The target was the SprT-like domain-containing protein from Polyangium.

Target sequence: MLPNLAAEVAFWQNAFGLDDWTIEARHVADLRYPCNDAGAGYPAKGERMAGLCDVDIATKRAWISVQRPRTMKQLRAWPEVVLHEVMHVLGAATRAPGWTIQQEHRTINALVPTLAKARRRTPDLAASAARTLAEAYRRAAVEIAARRVSPNETFVRAAAAMTVTPQSSGSR

Starting nanobody (VHH), numbered sequentially along the chain: QLQLVESGGGLVQAGGSMRLSCAASRNIFGYIWGWHRQAPGKQRELVAKIVFGSAYYADSVKGRFTISRDNTKNTVYLQMNSLKVEDTAVYYCAAVSFEDGEEYWGQGTQVTVSS

Structure prediction before any mutation:
Amino acid sequence: MLPNLAAEVAFWQNAFGLDDWTIEARHVADLRYPCNDAGAGYPAKGERMAGLCDVDIATKRAWISVQRPRTMKQLRAWPEVVLHEVMHVLGAATRAPGWTIQQEHRTINALVPTLAKARRRTPDLAASAARTLAEAYRRAAVEIAARRVSPNETFVRAAAAMTVTPQSSGSR
Amino acid sequence: QLQLVESGGGLVQAGGSMRLSCAASRNIFGYIWGWHRQAPGKQRELVAKIVFGSAYYADSVKGRFTISRDNTKNTVYLQMNSLKVEDTAVYYCAAVSFEDGEEYWGQGTQVTVSS
């Protein structure tokens, strides 16, 4: 039985405060990078991909594809893959001058494990963590656009927010 | 069956501008969109593409050309500014599906830059 992709995307969309976006999502039988690229950091043609996210900031639309899980390894990874792709929409919604795709991937990869852990514990803990993270993203974007801080500040603040939010409940 | 129709090519003086359009027969999400060109006696080369919502450009056109798309019109554009004689080529719109790897190409449109 396939996991409910639409429901998981909707959960993170709401939690990140992205309800003004239209996000379409689907499972793909065999998701692979389809091009030979000389460009920086793109996969080789035919290389397997867990997911992808195509965004159009001007119309606030996004299209997410996720590898249909066929193995237990893929099924266990599926929640983190979905989260990863929705975080690309958050990055697009809060895009500031100087923000690069490399910084975006670094930030997502550092934060997904923490958010995924919260998600496995309770929906409320995950939503709280996601709202805090989205606020950090938005605050950083405003200050970067105002030239008050460097583009790296989004990563610094997001990492700090996630460390506080998942462990802020105290030792009980 | 995705169909692509290019338009906007023609003759332009060096230093001028031109916009190419690529009209798609359906929704343009789920593809890597690109513009390629082939000058006489040369191999076809990538000029610009959109991957994961981000644009990439060949070094020879960076800063002068802009790829964009309008999802409401199912259309992909190539804005070409500060044109040089070396930009003379047939320009092709291309889409590659993430779902099955199928490539779709337009018929090409001639761009001629005169000195």
């Amino acid at each position: 039985m396939l996991p409910n992709l639409a429901a998981e995307v909707a959960f993170w969309q709401n939690a990140f405060g992205l309800d003004d976006w239209t996000i379409e999502a689907r499972h793909v039988a065999d998701l692979r990078y389809p091009c030979n690229d000389a460009g920086a950091g793109y996969p080789a043609k035919g290389e397997r991909m867990a997911g992808l996210c195509d965004v159009d900031i001007a119309t606030k639309r996004a299209w997410i594809s996720v590898q249909r899980p066929r193995t237990m390894k893929q099924l266990r990874a599926w929640p983190e893959v979905v989260l990863h792709e929705v975080m690309h929409v958050l990055g697009a919604a809060t895009r500031a001058p100087g923000w690069t795709i490399q910084q975006e991937h670094r930030t997502i990869n550092a934060l997904v494990p923490t958010l995924a852990k919260a998600r496995r514990r309770t929906p409320d803990l995950a939503a709280s963590a996601a709202r805090t993270l989205a606020e950090a993203y938005r605050r950083a974007a405003v200050e970067i656009a105002a030239r008050r801080v460097s583009p790296n500040e989004t990563f610094v603040r997001a990492a700090a927010a996630m460390t506080v939010t998942p462990q802020s409940s105290g030792s009980r | 069956q995705l169909q692509l129709v290019e338009s906007g090519g023609g003759l332009v003086q060096a230093g001028g501008s031109m916009r190419l359009s690529c009209a798609a027969s359906r929704n343009i999400f789920g593809y890597i969109w690109g513009w390629h060109r082939q000058a006489p006696g040369k191999q076809r080369e990538l000029v610009a593409k959109i991957v994961f919502g981000s644009a990439y450009y060949a070094d020879s056109v960076k800063g002068r050309f802009t790829i964009s798309r309008d999802n409401t019109k199912n259309t992909v554009y190539l804005q070409m500014n500060s044109l040089k004689v070396e930009d003379t080529a047939v320009y092709y719109c291309a889409a590659v599906s993430f779902e099955d790897g199928e490539e779709y190409w337009g018929q090409g449109t001639q761009v001629t830059v005169s000195s």

Every structure and binding outcome here was predicted from a modelled interface, not measured.

## Step 1: positions 30 and 31

The swaps p.Gly30Asp and p.Tyr31Arg put two charges into the binder's CDR1. Gly30 had grazed target Asp54 and Trp63, while Tyr31 had no lasting contact. Once both were introduced, the nanobody became a weaker predicted binder than the starting design, which remained the baseline. The complex could not be modelled reliably. An acid near target Asp54 may have been repelled, but neither swap was tested alone.

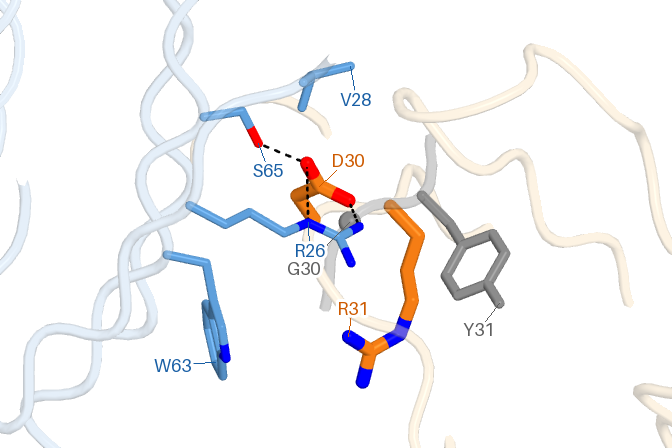
Binder p.Gly30Asp and p.Tyr31Arg, with old side chains in gray, new ones in orange, and target Arg26, Val28 and Trp63 in blue. The close-ups each come from a single predicted structure, whose polar contacts are dashed; a bond that most other predictions lack is treated as absent in the text.

## Step 2: positions 96 and 98

In CDR3, p.Val96Thr was paired with p.Phe98Ile. Val96 had rested on target Pro34 and Cys35, and Phe98 on target Tyr33, Pro34 and Leu52. Under this variant, the predicted interaction was essentially unaffected, and the baseline stood. Thr96, similar in shape to valine, kept both contacts, whereas Ile98 reached only Leu52. A smaller hydrophobic residue apparently sufficed at position 98 in this pairing.

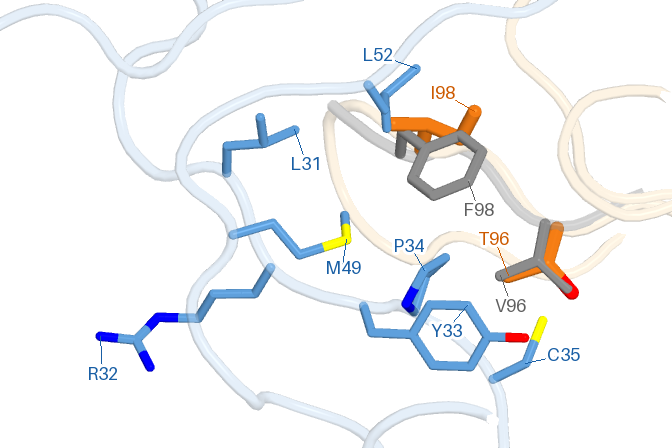
Binder p.Val96Thr and p.Phe98Ile with target Tyr33, Pro34, Cys35 and Leu52.

## Step 3: position 29

The swap p.Phe29Tyr added a hydroxyl to a CDR1 ring that lay against target strand residues Asp54, Asp56, Arg61 and Trp63. Given this swap, the binder was expected to bind worse, so the baseline kept Phe29. No dependable bound structure emerged. The site may have lacked either room or a hydrogen-bond partner for the hydroxyl.

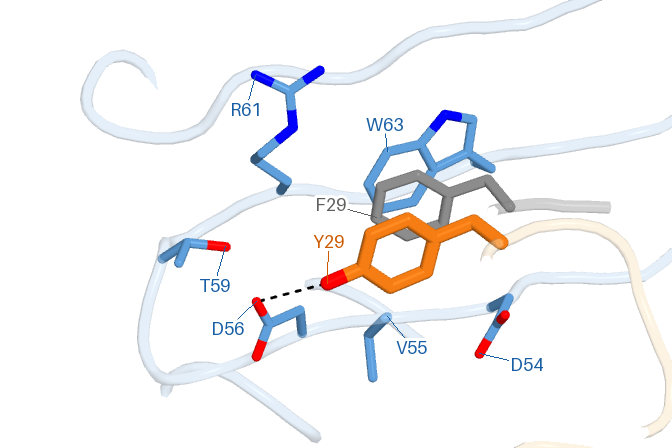
Binder p.Phe29Tyr among target Asp54, Asp56, Arg61 and Trp63.

## Step 4: position 28

The swap p.Ile28Leu moved a side-chain branch in a CDR1 residue that had no consistent contact with the target. The prediction was that it strengthened binding greatly, and this variant became the baseline. Leu28 made no regular contact either, but binder Lys49 gained a hydrogen bond to the backbone of target Asn36. The contacts did not readily explain so large a gain. Leucine, lacking isoleucine's branch next to the backbone, may have let the loop settle into a better shape.

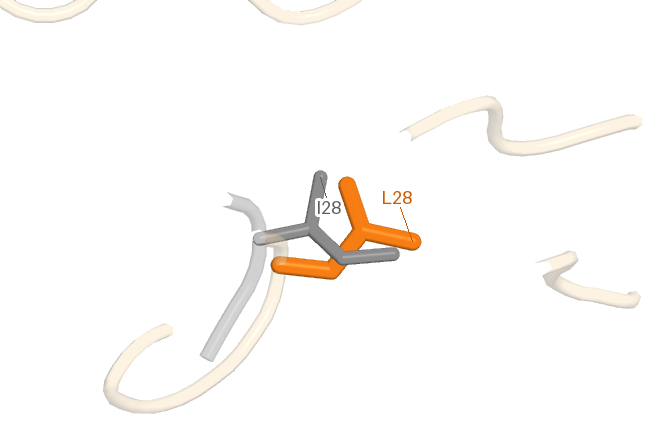
Binder p.Ile28Leu, with no target residue near enough to be drawn.

## Step 5: positions 29 and 97

On the Leu28 baseline, p.Phe29Tyr was combined with p.Ser97Tyr in CDR3. Phe29 had occupied its site beside target Trp63, and Ser97 had only brushed target Pro34. The variant showed much poorer predicted binding and was set aside. Its placement on the target was uncertain. Tyr29 was a plausible contributor after step 3, though the added bulk at position 97 could also have interfered.

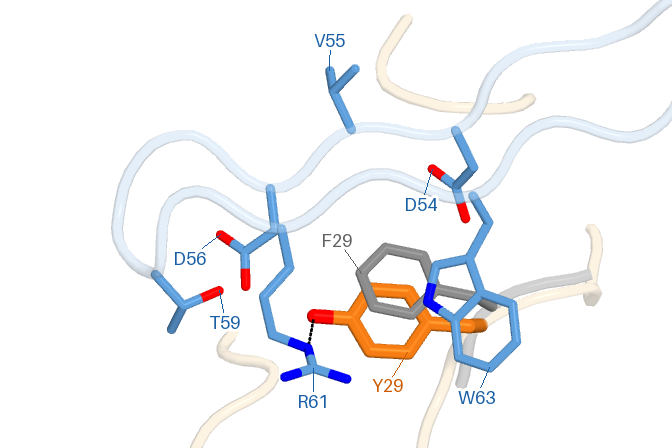
Binder p.Phe29Tyr beside target Asp54, Asp56, Arg61 and Trp63.

## Step 6: position 98

The swap p.Phe98Glu put an acid in place of the CDR3 ring, which in this baseline touched target Tyr33, Pro34, Met49 and Leu52. Its effect on computed binding was strongly detrimental, and Phe98 stayed. The model gave no trustworthy arrangement. Since isoleucine had been tolerated in step 2, the likely problem was stripping water from a charged group against a largely nonpolar patch.

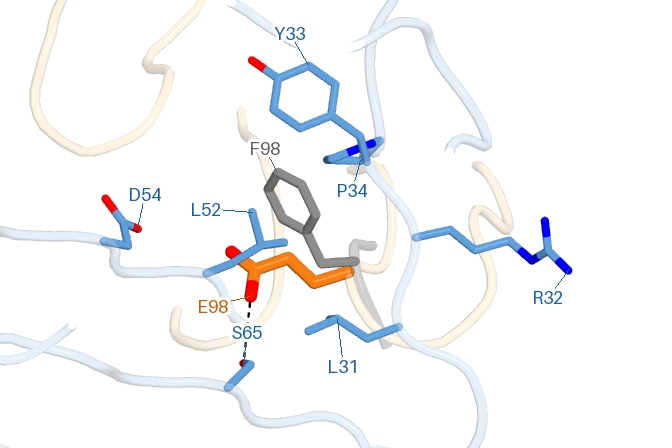
Binder p.Phe98Glu with target Tyr33, Pro34, Leu52 and Asp54.

## Step 7: position 32

The swap p.Ile32Trp enlarged a CDR1 side chain that had sat against the target loop at Tyr33, Pro34 and Cys35. Once it was introduced, the nanobody became a far weaker predicted binder, and the baseline was unchanged. No convincing complex was obtained. The broad, rigid indole probably could not fit the space that isoleucine filled.

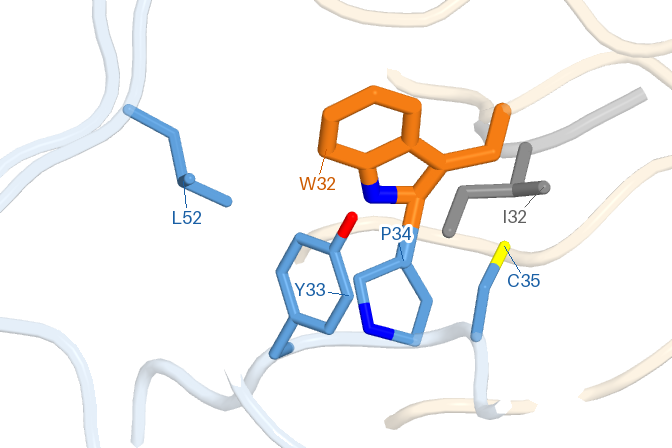
Binder p.Ile32Trp with target Tyr33, Pro34, Cys35 and Leu52.

## Step 8: positions 27 and 32

This step made p.Asn27Glu and p.Ile32Pro, both in CDR1. Asn27 had just reached target Arg61, and Ile32 had covered target Tyr33 through Cys35. Under this variant, the modelled interaction was heavily disfavoured, and neither swap was kept. The binder could not be placed with confidence, so any pairing of Glu27 with target Arg61 remained unknown. Proline may have bent the backbone and given up isoleucine's packing, though its share was not isolated.

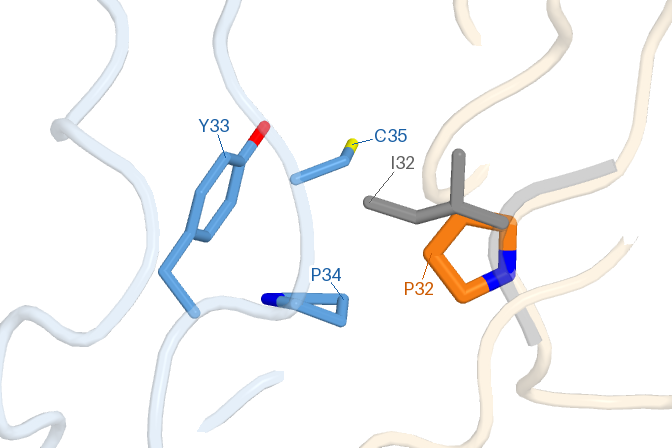
Binder p.Ile32Pro beside target Tyr33, Pro34 and Cys35.

## Step 9: positions 32 and 96

Here p.Ile32Trp was joined by p.Val96Thr. Both old residues had touched target Pro34, with Ile32 also meeting its neighbours Tyr33 and Cys35. Given the pair, the binder was expected to bind far worse, and the baseline held. Again there was no reliable structure to inspect. Tryptophan alone had caused a large drop in step 7, and threonine evidently did not relieve the presumed crowding.

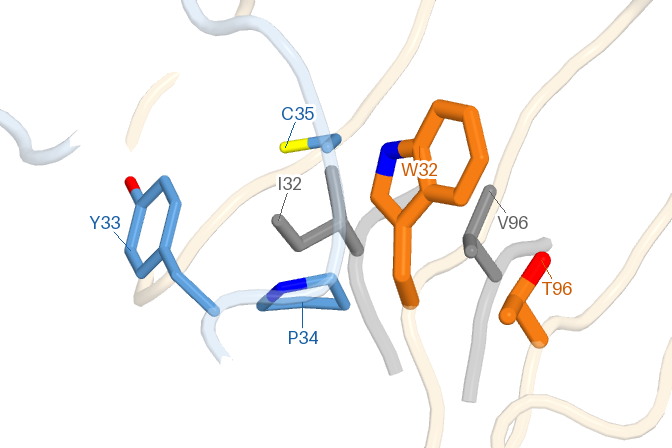
Binder p.Ile32Trp and p.Val96Thr with target Tyr33, Pro34 and Cys35.

## Step 10: positions 52 and 98

The swaps p.Phe52Tyr in CDR2 and p.Phe98His in CDR3 made two rings more polar. Both phenylalanines had touched target Met49 and Leu52, with Phe52 also on target Tyr42 and Phe98 on target Tyr33 and Pro34. The prediction was that the pair weakened binding, so it was dropped.

Tyr52 traded target Tyr42 for Tyr33, and His98 kept only Pro34 and Leu52. Binder Lys49 also lost its bond to target Asn36. Poorer cover of the nonpolar surface was a reasonable explanation, with either swap possibly responsible.

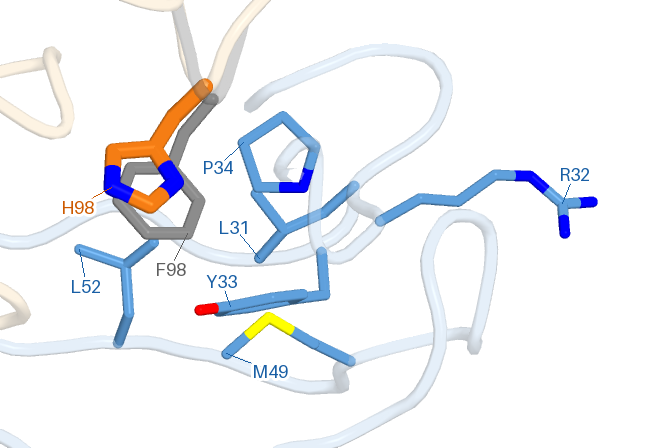
Binder p.Phe98His with target Tyr33, Pro34, Met49 and Leu52.

## Step 11: position 29

The swap p.Phe29Met substituted a flexible chain for the ring lying on target Asp54, Asp56, Arg61 and Trp63. The variant showed poorer computed binding and was not carried forward. Met29 lost target Arg61 while picking up Val55 and Ala62. Elsewhere, binder Phe98 left target Tyr33 and Met49, and binder Phe52 reached Tyr33. A flat ring probably suited the surface formed by Arg61 and Trp63 better, and may have helped hold the other loops in place.

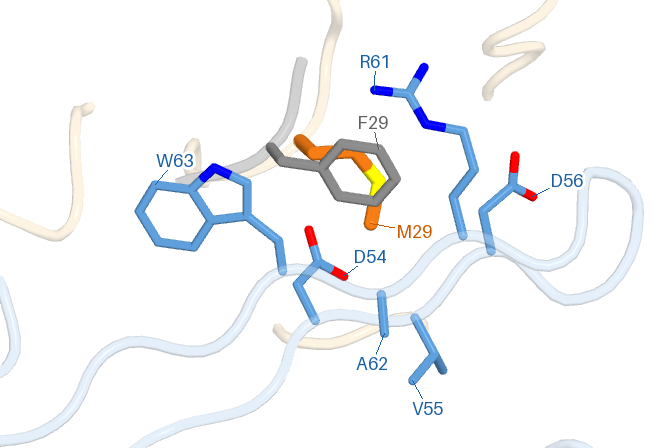
Binder p.Phe29Met among target Asp54, Val55, Asp56, Arg61, Ala62 and Trp63.

## Step 12: positions 29 and 30

This step coupled p.Phe29Tyr with p.Gly30Leu. Phe29 had filled its usual strand site, while Gly30 had lightly touched target Asp54 and Trp63. The effect on predicted binding was severely detrimental, leaving the baseline as it was.

Leu30 found target Val28 and Leu52, but Tyr29 lost target Asp56 and Arg61. Hydrogen bonds from binder Lys49, Arg69 and Asn71 to target Asn36, Val55 and Asp56, respectively, also disappeared. Together the larger side chains seemed to shift the binder, costing more than the new hydrophobic contacts returned.

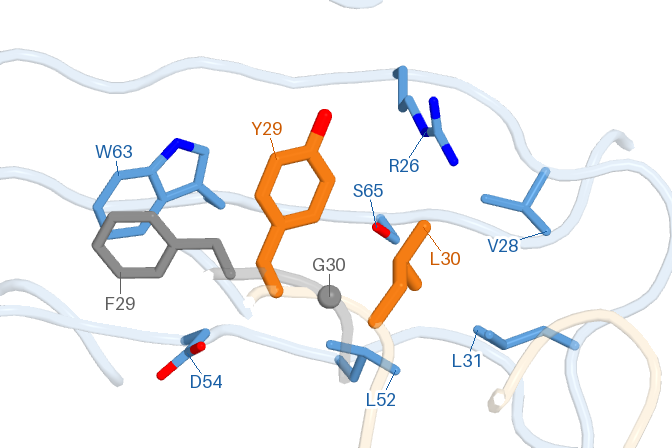
Binder p.Phe29Tyr and p.Gly30Leu with target Val28, Leu52, Asp54 and Trp63.

## Step 13: position 56

The swap p.Tyr56Asp changed a binder CDR2 residue that had no persistent target contact. Once it was introduced, predicted binding became neither appreciably tighter nor weaker, and the baseline kept tyrosine. The new aspartate touched target Tyr42, while binder Lys49 lost its bond to target Asn36. This position probably lay at the rim, where a charge could remain in water.

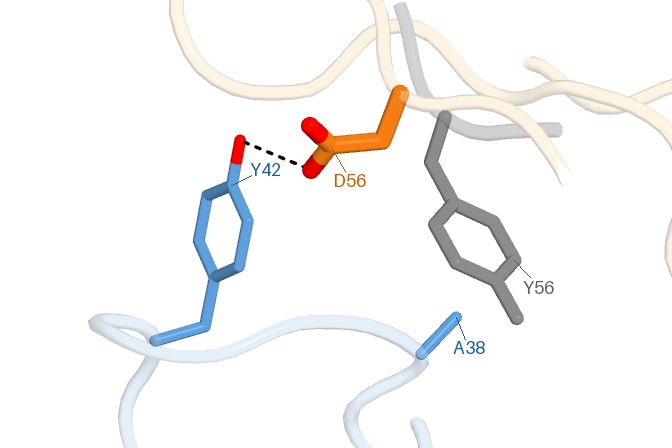
Binder p.Tyr56Asp near target Ala38 and Tyr42.

## Step 14: position 52

The swap p.Phe52Ser removed the CDR2 ring from target Tyr42, Met49 and Leu52. Under this variant, the computed interaction was about the same, so the baseline did not move. Ser52 only skimmed target Leu52, Cys53 and Asp54, and binder Phe98 lost target Tyr33. Binder Lys49 switched its hydrogen bond from target Asn36 to Tyr33 and settled against Tyr42, which may have compensated for the missing ring.

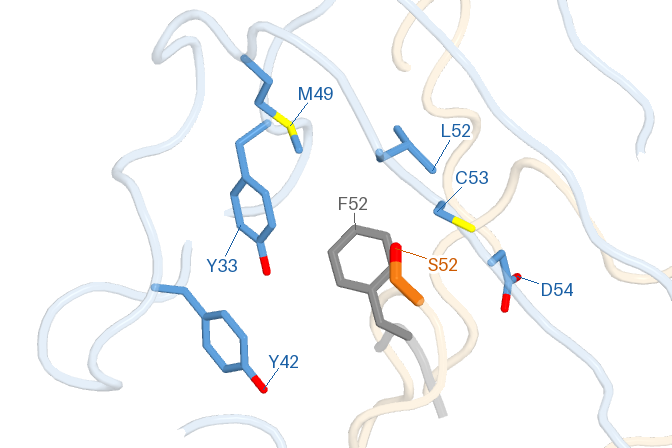
Binder p.Phe52Ser with target Tyr33, Tyr42, Met49, Leu52 and Asp54.

## Step 15: positions 29 and 32

The swaps p.Phe29Trp and p.Ile32Trp placed two indoles in CDR1. Phe29 had contacted the target strands around Trp63, and Ile32 the target loop around Pro34. Given both, the binder was expected to bind much worse, and they were discarded. Modelling did not settle on a bound position. Trp32 could have accounted for the loss, as in step 7, so the effect of Trp29 remained unresolved.

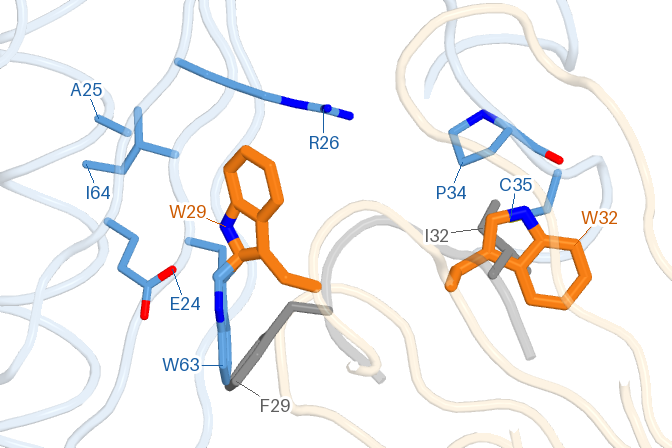
Binder p.Phe29Trp and p.Ile32Trp with target Arg26, Pro34, Cys35 and Trp63.

## Step 16: positions 49 and 52

In CDR2, p.Lys49Tyr accompanied p.Phe52Ile. Lys49 had bonded to the backbone of target Asn36 and lain against Asp37, while Phe52 had touched target Tyr42, Met49 and Leu52. The prediction was that the pair weakened binding sharply, and the baseline stayed. The complex was too uncertain for contacts to be read. Because position 52 had tolerated serine, loss of the positive charge near target Asp37 was a plausible cause, but branched Ile52 could not be excluded.

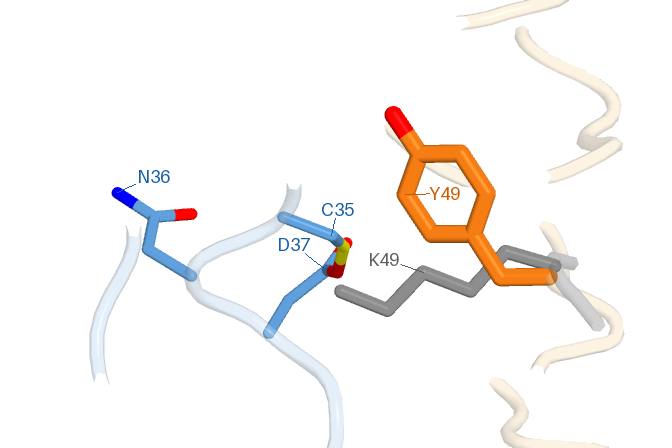
Binder p.Lys49Tyr beside target Cys35, Asn36 and Asp37.

## Step 17: positions 51 and 52

Together, p.Val51Phe and p.Phe52Ser moved the CDR2 ring one position earlier. Val51 had touched target Tyr33 and Tyr42, and Phe52 target Tyr42, Met49 and Leu52. The variant showed better predicted binding, and both swaps joined Leu28 in the baseline.

Phe51 lay along target Leu52, Cys53 and Asp54, while Ser52 met Asp54 and hydrogen-bonded to the backbone of target Val55. The backbone of binder Gly30 gained a bond to target Asp54, and binder Lys49 bonded to target Tyr33 instead of Asn36. Binder Arg69 gave up its bond to Val55. Serine alone had been neutral in step 14, so the gain depended on adding Phe51. The ring probably drew CDR2 onto the target strand, with its small neighbour perhaps making room.

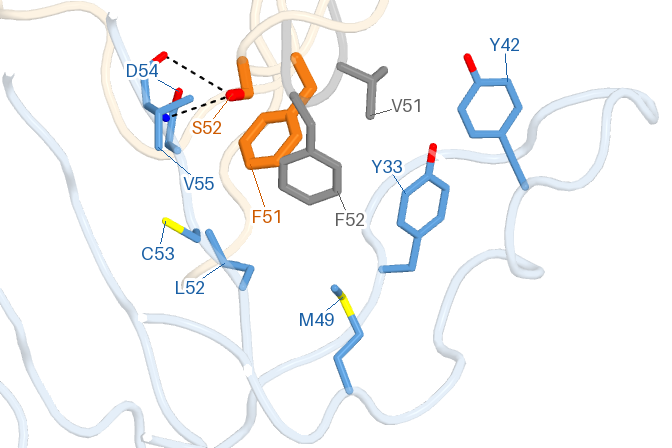
Binder p.Val51Phe and p.Phe52Ser with target Tyr42, Leu52, Cys53, Asp54 and Val55.

## Step 18: position 52

The swap p.Ser52Lys replaced the serine that touched target Asp54 and bonded to the Val55 backbone. Its effect on modelled binding was detrimental, and Ser52 was retained. Lys52 still touched Asp54 but formed no salt bridge, and the Val55 bond was gone. Binder Gly30 lost its bond to target Asp54, and binder Phe51 came off Cys53 and Asp54. Despite its complementary charge, the long side chain probably spoiled the close fit against the strand.

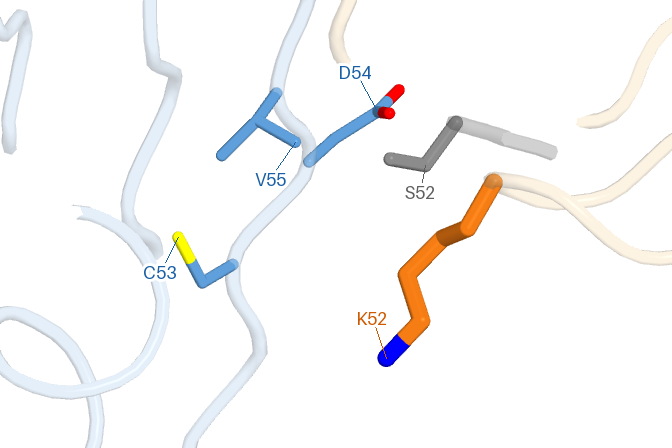
Binder p.Ser52Lys beside target Cys53, Asp54 and Val55.

## What the predictions favoured

The best design came from step 17 and carried p.Ile28Leu, p.Val51Phe and p.Phe52Ser. It was predicted to bind far better than the start, with a confidently modelled interface.

Final sequence: QLQLVESGGGLVQAGGSMRLSCAASRNLFGYIWGWHRQAPGKQRELVAKIFSGSAYYADSVKGRFTISRDNTKNTVYLQMNSLKVEDTAVYYCAAVSFEDGEEYWGQGTQVTVSS

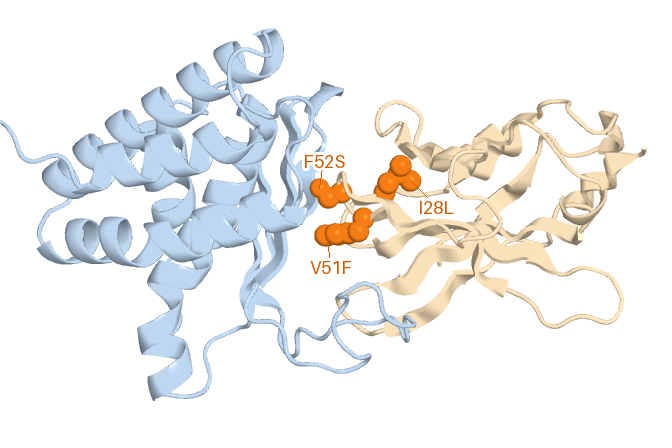
The whole final complex, with the target in pale blue, the binder in pale orange and the side chains that differ from the start as orange spheres.

On the target strands, the predictions favoured binder Phe29 against Asp54, Asp56, Arg61 and Trp63, and binder Phe51 along Leu52 to Asp54. Each ring had a small neighbour, Gly30 or Ser52, that supplied a hydrogen bond. From the binder framework, Arg69 formed a salt bridge with target Asp54 and Asn71 bonded to target Asp56, though neither was varied.

Around target Tyr33, Pro34 and Cys35, they favoured compact side chains at binder positions 32 and 96 and a hydrophobic one at 98. Binder Lys49 provided a positive partner for target Asp37. Leucine was strongly preferred to isoleucine at binder position 28 despite making no regular contact, while position 56 accepted tyrosine or aspartate.

The single swaps that the predictions argued against were tyrosine or methionine at binder position 29, tryptophan at 32, glutamate at 98, and lysine at 52 beside Phe51. Replacing Gly30 or Lys49, or putting proline at 32, fared poorly only in tests that included another swap, so those cautions were less certain.